Scientist: The target is a PilT protein-like protein from Methanospirillum, possibly a single domain of it, and the binder is a helical minibinder of 63 residues.

Target sequence: MKAFFDSNIFLYHLTGNYSLASEYIEKVEMGIIQGYINDIVYSEVILGFLRAQTQLSSKRIREKLPYISIDSDDLQDLFSIFINLPSHSGSYIFQIMNTYHLMPHDALIAASCKQYGLGKIVTNDSDFSRVDFLEIINPPIQES

Starting binder: MSLVFLKRLARKAKSLEELDEVERLAEEAYAEFEKIIGGNEQSEEKFGKVYRKLMRLLEKARQ

Backbone model:
């Protein structure tokens, strides 16, 4: 099974709270799922990790960046099991935004899925429900 | 349990007891993988690479 993974899935995993979202990361490790990301997800996850590591806002991180030691091993390990799709320089972005009314970051994610023929996205962002070529796989956080 | 998460726990471990627990969980994860997926060469290579890196990390952390 091939699926694109949204940033929040990684952030739940990295905060040390083993959630049902981490089950999908296990499936990628085992080869059950071929997991995909792009540079938007990559960048968002790095920033979220820095905020968790430093306990600083993005604004304070920018101010203190020369003095922050980036412990990248956890991120490199996590990203190593995913396929990073090449960044797309705007093909599909405006079509996606005009058709599905997504914010630019979500539109870039949907555009990557369209360009590479990925029909499944692992996310808990309901905005992707507007995208008719994507099936949302929402990790069960509260299912019983 | 995800091997990537276990590597994070190994880096955070503050005692030999915590390292022993991470190793136990890693061995359980490998056994579960072999039960479910064992015999698929591509999956064995991918999972095995992450597993070996974790086990090396545990060895270094005990030193």
């Amino acid at each position: 099974m091939k699926a694109f993974f949204d940033s929040n899935i990684f952030l739940y995993h990295l905060t040390g709270n083993y959630s049902l979202a981490s089950e999908y990361i296990e499936k990628v490790e085992m080869g059950i799922i071929q997991g995909y990301i792009n540079d938007i997800v990559y960048s968002e996850v790095i920033l979220g990790f820095l905020r968790a590591q430093t306990q600083l806002s993005s604004k304070r991180i920018r101010e203190k960046l020369p003095y922050i030691s980036i412990d990248s091993d956890d991120l490199q390990d996590l990203f190593s099991i995913f396929i990073n799709l090449p960044s797309h320089s705007g093909s599909y972005i405006f079509q996606i935004m005009n058709t599905y009314h997504l914010m630019p970051h979500d539109a870039l994610i949907a555009a990557s899925c369209k360009q590479y023929g990925l029909g499944k996205i692992v996310t808990n962002d309901s905005d992707f429900s507007r995208v008719d070529f994507l099936e949302i796989i929402n990790p069960p956080i509260q299912e019983s | 349990m995800s091997l990537v998460f276990l590597k994070r726990l190994a880096r955070k471990a503050k005692s030999l007891e915590e390292l022993d627990e991470v190793e136990r969980l890693a061995e359980e994860a490998y056994a579960e993988f072999e039960k479910i997926i064992g015999g698929n060469e591509q999956s064995e290579e991918k999972f095995g690479k992450v597993y070996r890196k974790l086990m090396r990390l545990l060895e270094k952390a005990r030193q």

What does the site look like?

Colleague: It is largely helical. Target E29 and M30 lie near hydrophobic L78 and I81, with acidic D73, D74 and D77 on one side and a stretch from H13 to Y18 close by. The structures and binding changes we discuss are all computed by a model, with none measured in the lab.

Scientist: Each candidate edits the template, the best binder so far. Take K46E/F47V, in helix 3. K46 hydrogen-bonds to the backbone of target V28 and I81 and leans on I81, while F47 rests against target E29 and M30. How would you describe the impact on binding?

Colleague: Strongly negative, the predictions say, and the model cannot place the binder reliably. Adding negative charge near an acidic surface could hurt, as could removing the ring, but the pair doesn't separate them.

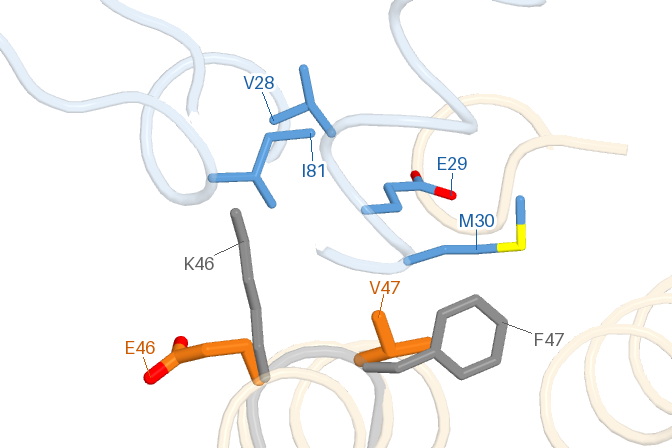
K46E/F47V laid onto the template's pose near V28, E29, M30 and I81, with old side chains gray, new ones orange and target residues blue. Each close-up shows one of several predicted models, with close polar atoms joined by dashes; a bond that most other predictions lack is treated as absent in the text.

Scientist: Is K46M, which also gives up those lysine hydrogen bonds, tolerated without loss of affinity?

Colleague: Yes, predicted affinity is about unchanged. Methionine lies against target E29 instead, so the lysine's charge and hydrogen bonds appear dispensable. The template keeps K46.

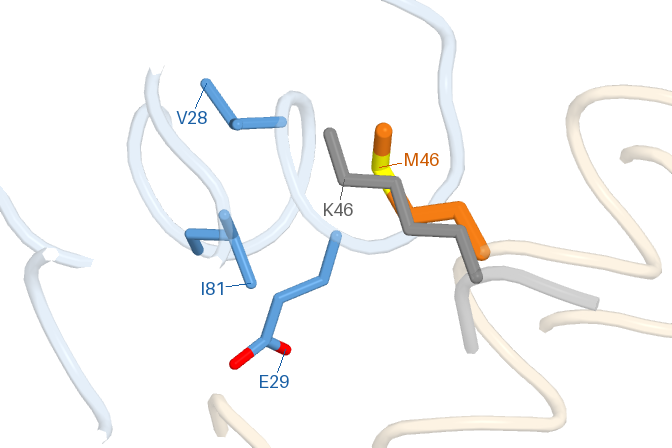
K46M beside target V28, E29 and I81.

Scientist: In helix 1, V4 touches target D77 and L78, and its backbone hydrogen-bonds to E29. Q42, in helix 3, has no lasting contact. What happens to binding with V4I/Q42Y?

Colleague: It is predicted to improve, and this becomes the template. I4 keeps valine's contacts and also packs against target E29 and I81, while Y42 reaches G31. Both probably bury more surface, though neither can be credited alone.

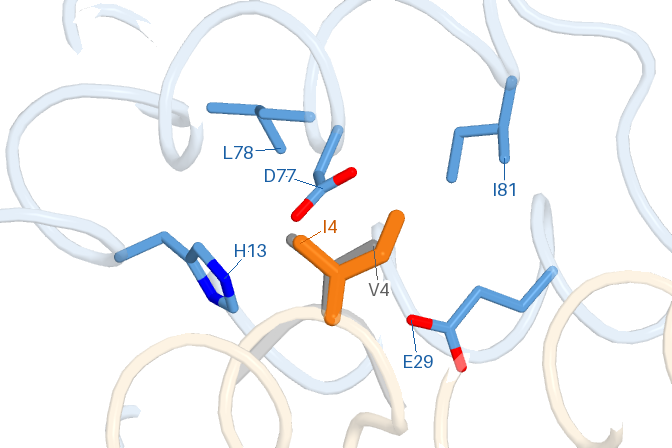
V4I among target H13, E29, D77, L78 and I81.

Scientist: R8, in helix 1, hydrogen-bonds to the backbone of target L14 and touches L14 and D74. Should R8K be avoided?

Colleague: Not necessarily; it's neutral in the model. Lysine retains the hydrogen bond and the D74 contact, so it seems a fair substitute, though R8 stays.

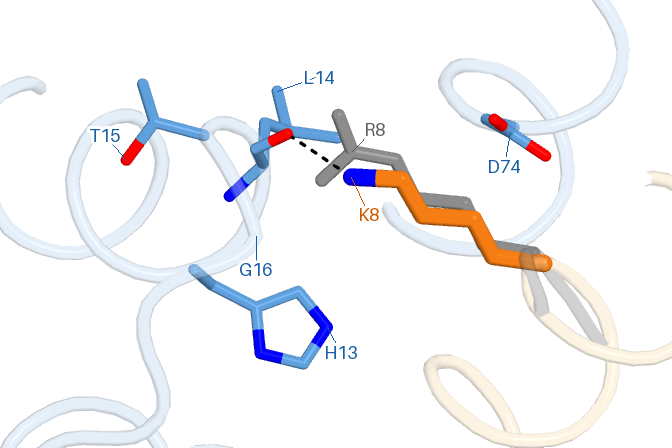
R8K with target H13, L14, T15, G16 and D74.

Scientist: M1, in the opening loop, sits against target Y18, and F47 covers E29 and M30. In what direction, if any, would M1I/F47V move binding?

Colleague: Steeply downward, by prediction. I1 leaves Y18 and makes a backbone hydrogen bond to target E26, while V47 reaches only M30. I suspect the missing ring, since both candidates with F47V fare badly, but neither isolates it.

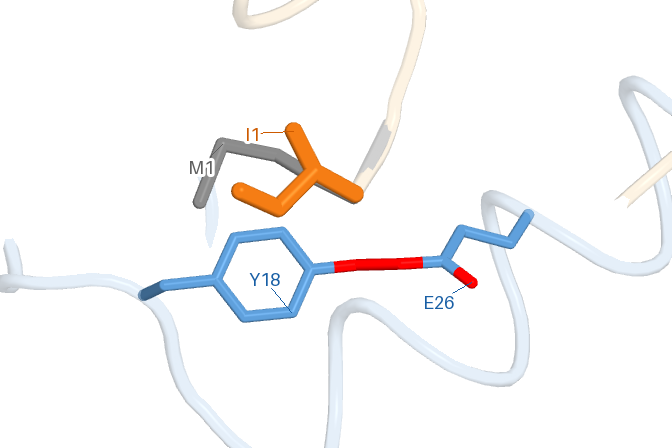
M1I near target Y18 and E26.

Scientist: I4 nestles among target E29, D77, L78 and I81, with its backbone bonded to E29. How would you describe the impact of I4P?

Colleague: Very negative, most likely, with no dependable predicted pose. Proline lacks the backbone NH needed to donate a hydrogen bond to E29, and its compact ring probably fills the space poorly.

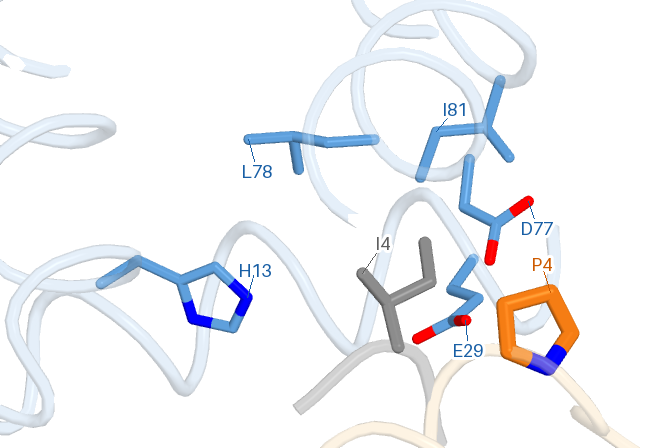
I4P amid target H13, E29, D77, L78 and I81.

Scientist: Back to R8, which meets target L14 and D74. Is R8W tolerated?

Colleague: Yes, computed affinity holds roughly steady, and the template stays. Tryptophan loses the L14 contacts but lies against D74. Perhaps its broad ring compensates; a positive charge doesn't appear essential here.

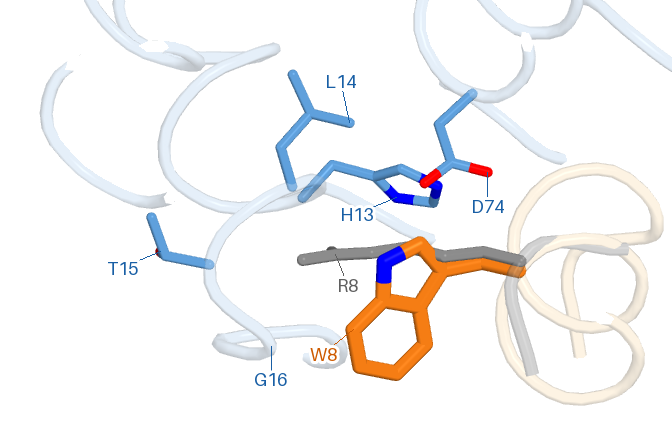
R8W alongside target H13, L14, T15, G16 and D74.

Scientist: R11, farther along helix 1, touches target D73 and forms salt bridges with D73, D74 and D77. What happens to binding with R11N?

Colleague: It is expected to deteriorate sharply, and the model settles on no convincing pose. Asparagine is short and neutral, so it probably offers neither the reach nor the charge that suits clustered aspartates.

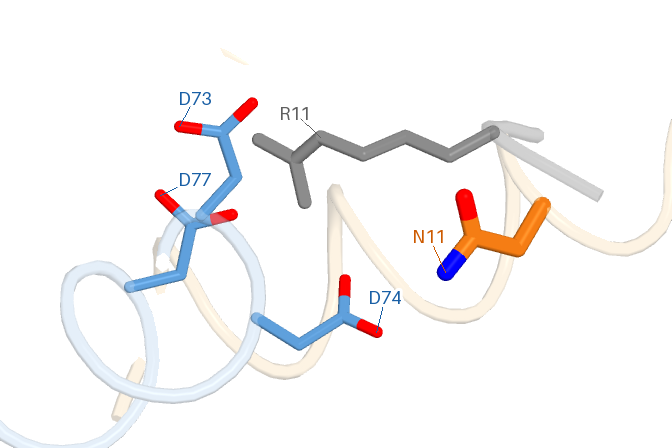
R11N laid onto the template's pose near target D73, D74 and D77.

Scientist: Should R11H, replacing that same bridging arginine, be avoided?

Colleague: Yes, predicted binding drops, though less than with asparagine. H11 only grazes target D74. Binder K7 picks up salt bridges to D73 and D74, while I4 loses its contact with target I81. Histidine, shorter and mostly uncharged, seems unable to do arginine's job.

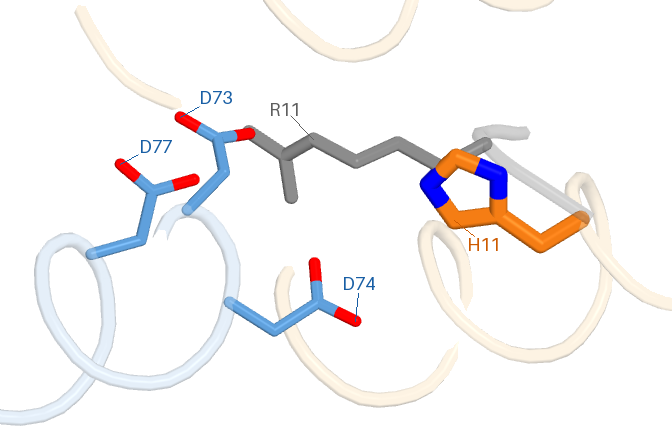
H11 replacing R11 opposite target D73, D74 and D77.

Scientist: In what direction would F47M move binding, given the ring's contact with target E29 and M30?

Colleague: Far downward in the prediction, which yields no trustworthy pose. This edit stands alone, and it suggests that hydrophobicity is insufficient: a flexible chain apparently cannot replace a flat, rigid ring.

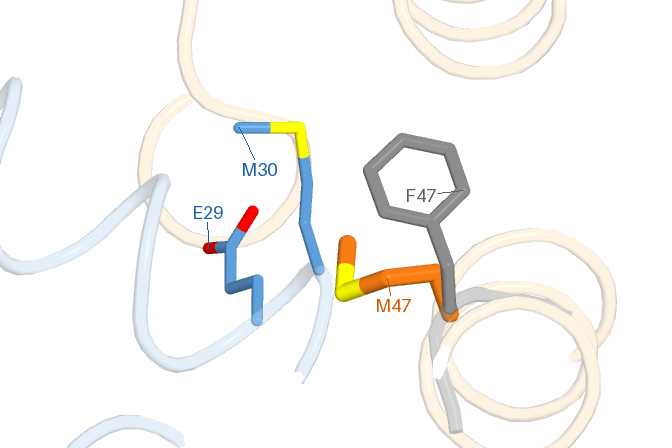
F47M laid onto the template's pose by target E29 and M30.

Scientist: And the impact of F47Y, over those same target residues?

Colleague: Positive, according to the model, so Y47 joins the template. The ring still covers target E29 and M30. Its hydroxyl may suit a partly polar environment, but no new hydrogen bond appears from it, and its contacts don't explain the gain.

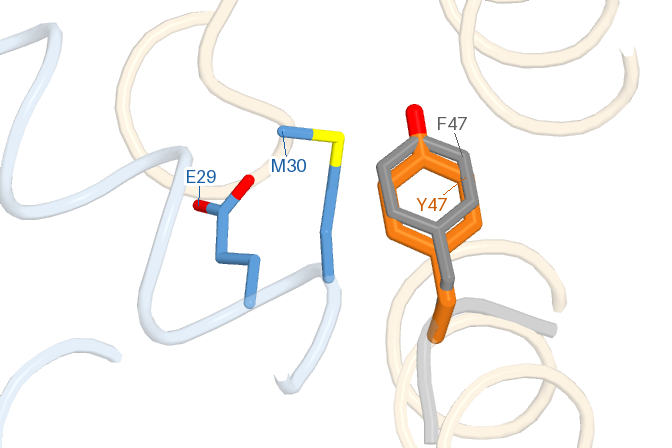
F47Y against target E29 and M30.

Scientist: S2, in the opening loop, hydrogen-bonds to target E29, touches Y18 and bonds to it through the backbone. Is S2N tolerated?

Colleague: No, predicted affinity falls. N2 keeps the Y18 hydrogen bond, adds one to the backbone of target S22 and presses against E26 and E29, but no longer hydrogen-bonds to E29. Serine's small hydroxyl probably fits that carboxylate better.

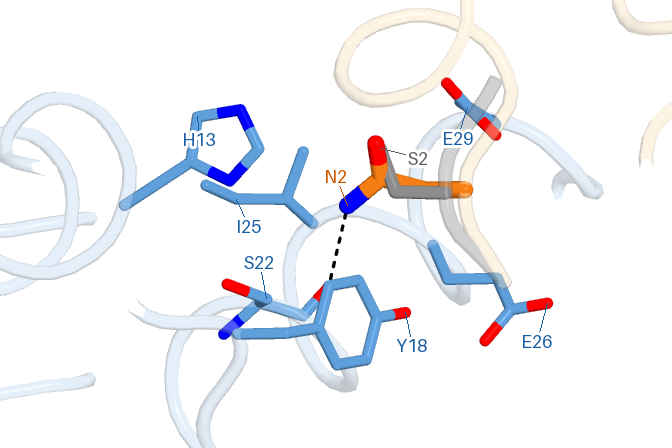
S2N with target H13, Y18, S22, I25, E26 and E29.

Scientist: Binder A29, in helix 2, and E45, in helix 3, make no persistent contact with the target. What happens with A29Y/E45K?

Colleague: Modelled binding deteriorates badly. Neither new residue engages the target, yet binder S2 loses its hold on target Y18, and R8 its hydrogen bond to the G16 backbone. The effect looks indirect.

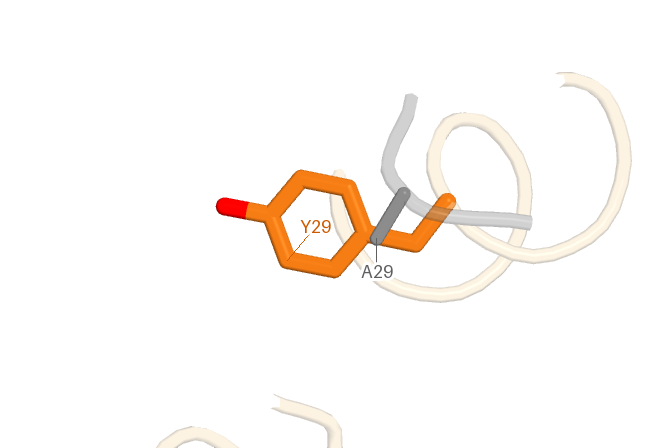
A29Y, with no target residue close enough to be drawn.

Scientist: Should A29Y on its own, away from the interface, be avoided?

Colleague: Yes, predicted binding drops heavily even without E45K. Y29 still makes no target contact, but binder S2 again leaves target Y18, and F5 leaves H13. A bulky ring in alanine's place may disturb how the binder's helices pack and shift the start of the chain.

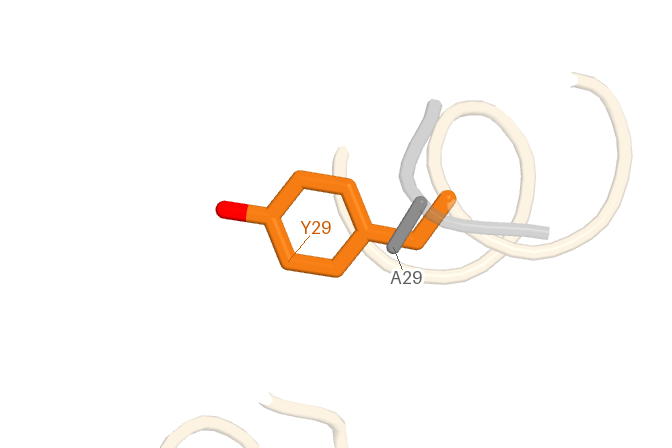
The single edit A29Y, with no target residue near enough to show.

Scientist: F5, in helix 1, lies against target H13 and Y18. K46 touches target V28 and I81 and bonds to their backbone. Which way would F5D/K46V move binding?

Colleague: Neither way; it is predicted to stay put, and the template stands. D5 merely brushes H13, and binder M1 loses target Y18 and E26. Meanwhile V46 contacts target E29 and I81, and binder L3 and Y42 gain E29 and Q34, respectively. Gains may offset losses, so F5D alone isn't necessarily harmless.

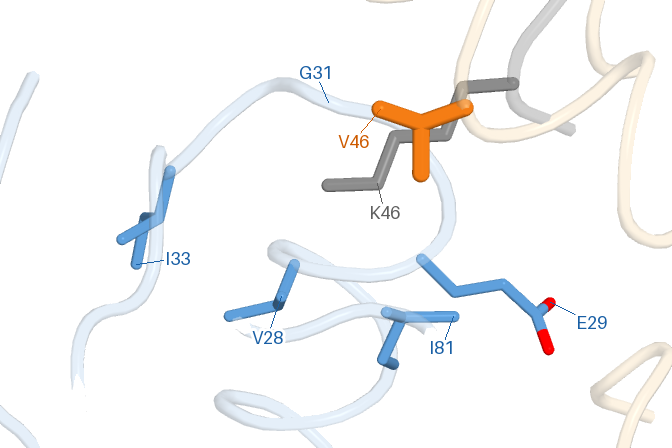
K46V among target V28, E29, G31, I33 and I81.

Scientist: In this template, R8 hydrogen-bonds to the backbone of target H13, L14 and G16, besides touching L14 and D74. How would you describe the impact of R8L?

Colleague: Markedly negative, the model suggests. Leucine still touches L14 and D74 but makes none of the hydrogen bonds, and binder I4 and K7 stop packing against target D77. Lost bonds may not be the whole explanation, since tryptophan does without them on an earlier template. Leucine may lack both lysine's polar reach and tryptophan's breadth.

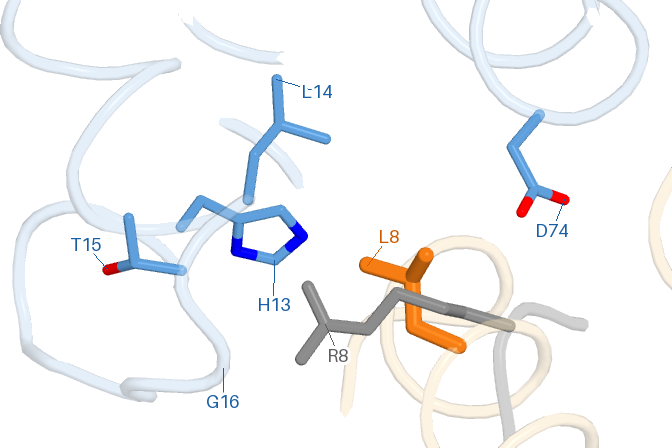
R8L next to target H13, L14, T15, G16 and D74.

Scientist: R11 bridges target D73, D74 and D77, and Y47 covers E29 and M30. Is R11M/Y47F tolerated?

Colleague: No, the predicted loss is large, and the binder's placement becomes uncertain. Y47F reverses an earlier gain, but phenylalanine supports a pose in earlier templates. That points to the missing charge at position 11, although this pair cannot prove it.

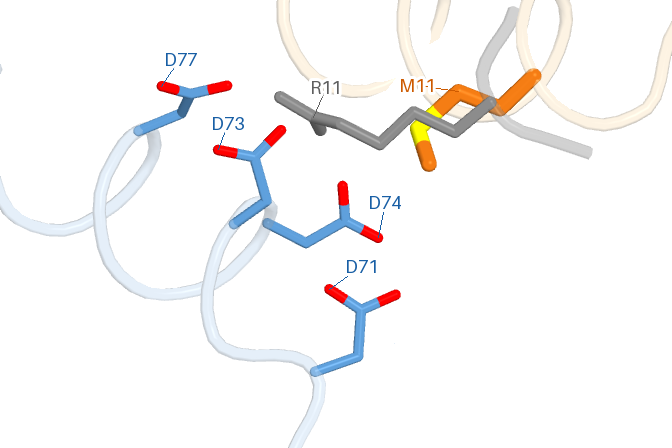
R11M near target D71, D73, D74 and D77.

Scientist: K7, in helix 1, rests against target D77 and forms a salt bridge with it. Y51, in helix 3, has no regular target contact. What happens with K7M/Y51W?

Colleague: Binding is predicted to improve, making this the template. M7 still lies against D77, and binder K53 now supplies a salt bridge to it, though R8 loses its bond to target G16. W51 stays off the target and might help the binder's own packing. Either edit could be responsible.

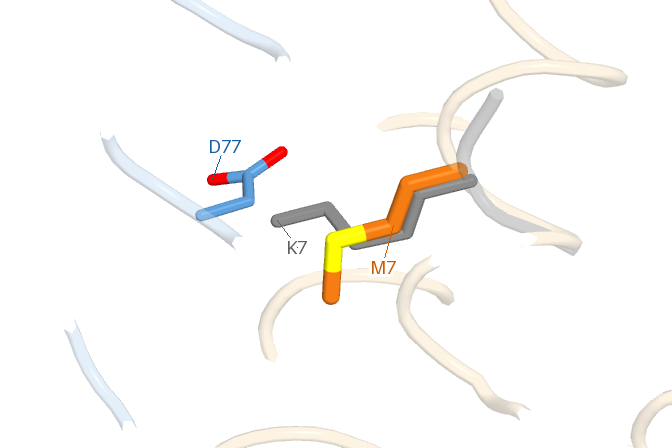
K7M beside target D77.

Scientist: Which design comes out best overall?

Colleague: That one, carrying V4I/K7M/Q42Y/F47Y/Y51W. Its interface is modelled with confidence, and its predicted binding is far better than the starting binder's.

Final binder: MSLIFLMRLARKAKSLEELDEVERLAEEAYAEFEKIIGGNEYSEEKYGKVWRKLMRLLEKARQ

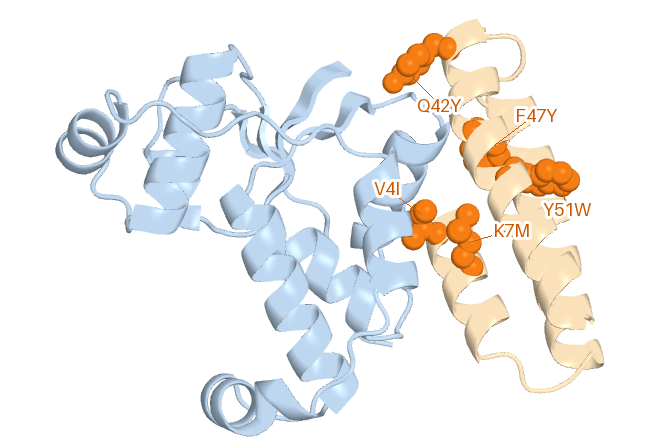
The whole final complex, with the target pale blue, the binder pale orange and side chains that differ from the start as orange spheres.

Scientist: So what does this target want from a binder?

Colleague: The predictions favor arginine at binder position 11, reaching target D73, D74 and D77, and an aromatic ring at 47, preferably tyrosine, over target E29 and M30. They also favor a binder whose opening residues hydrogen-bond to E29, through serine at 2 and the backbone at 3 and 4, with a branched hydrophobic side chain at 4 against target L78 and I81. I4 with Y42, and M7 with W51, are supported only as pairs.

There is more freedom at binder position 46, which accepts methionine, and at 8, where lysine or tryptophan can stand in for arginine. The predictions argue against leucine at 8, proline at 4, asparagine at 2, shorter or neutral residues at 11, nonaromatic residues at 47, and a bulky ring in place of binder A29, even though that position lies away from the target.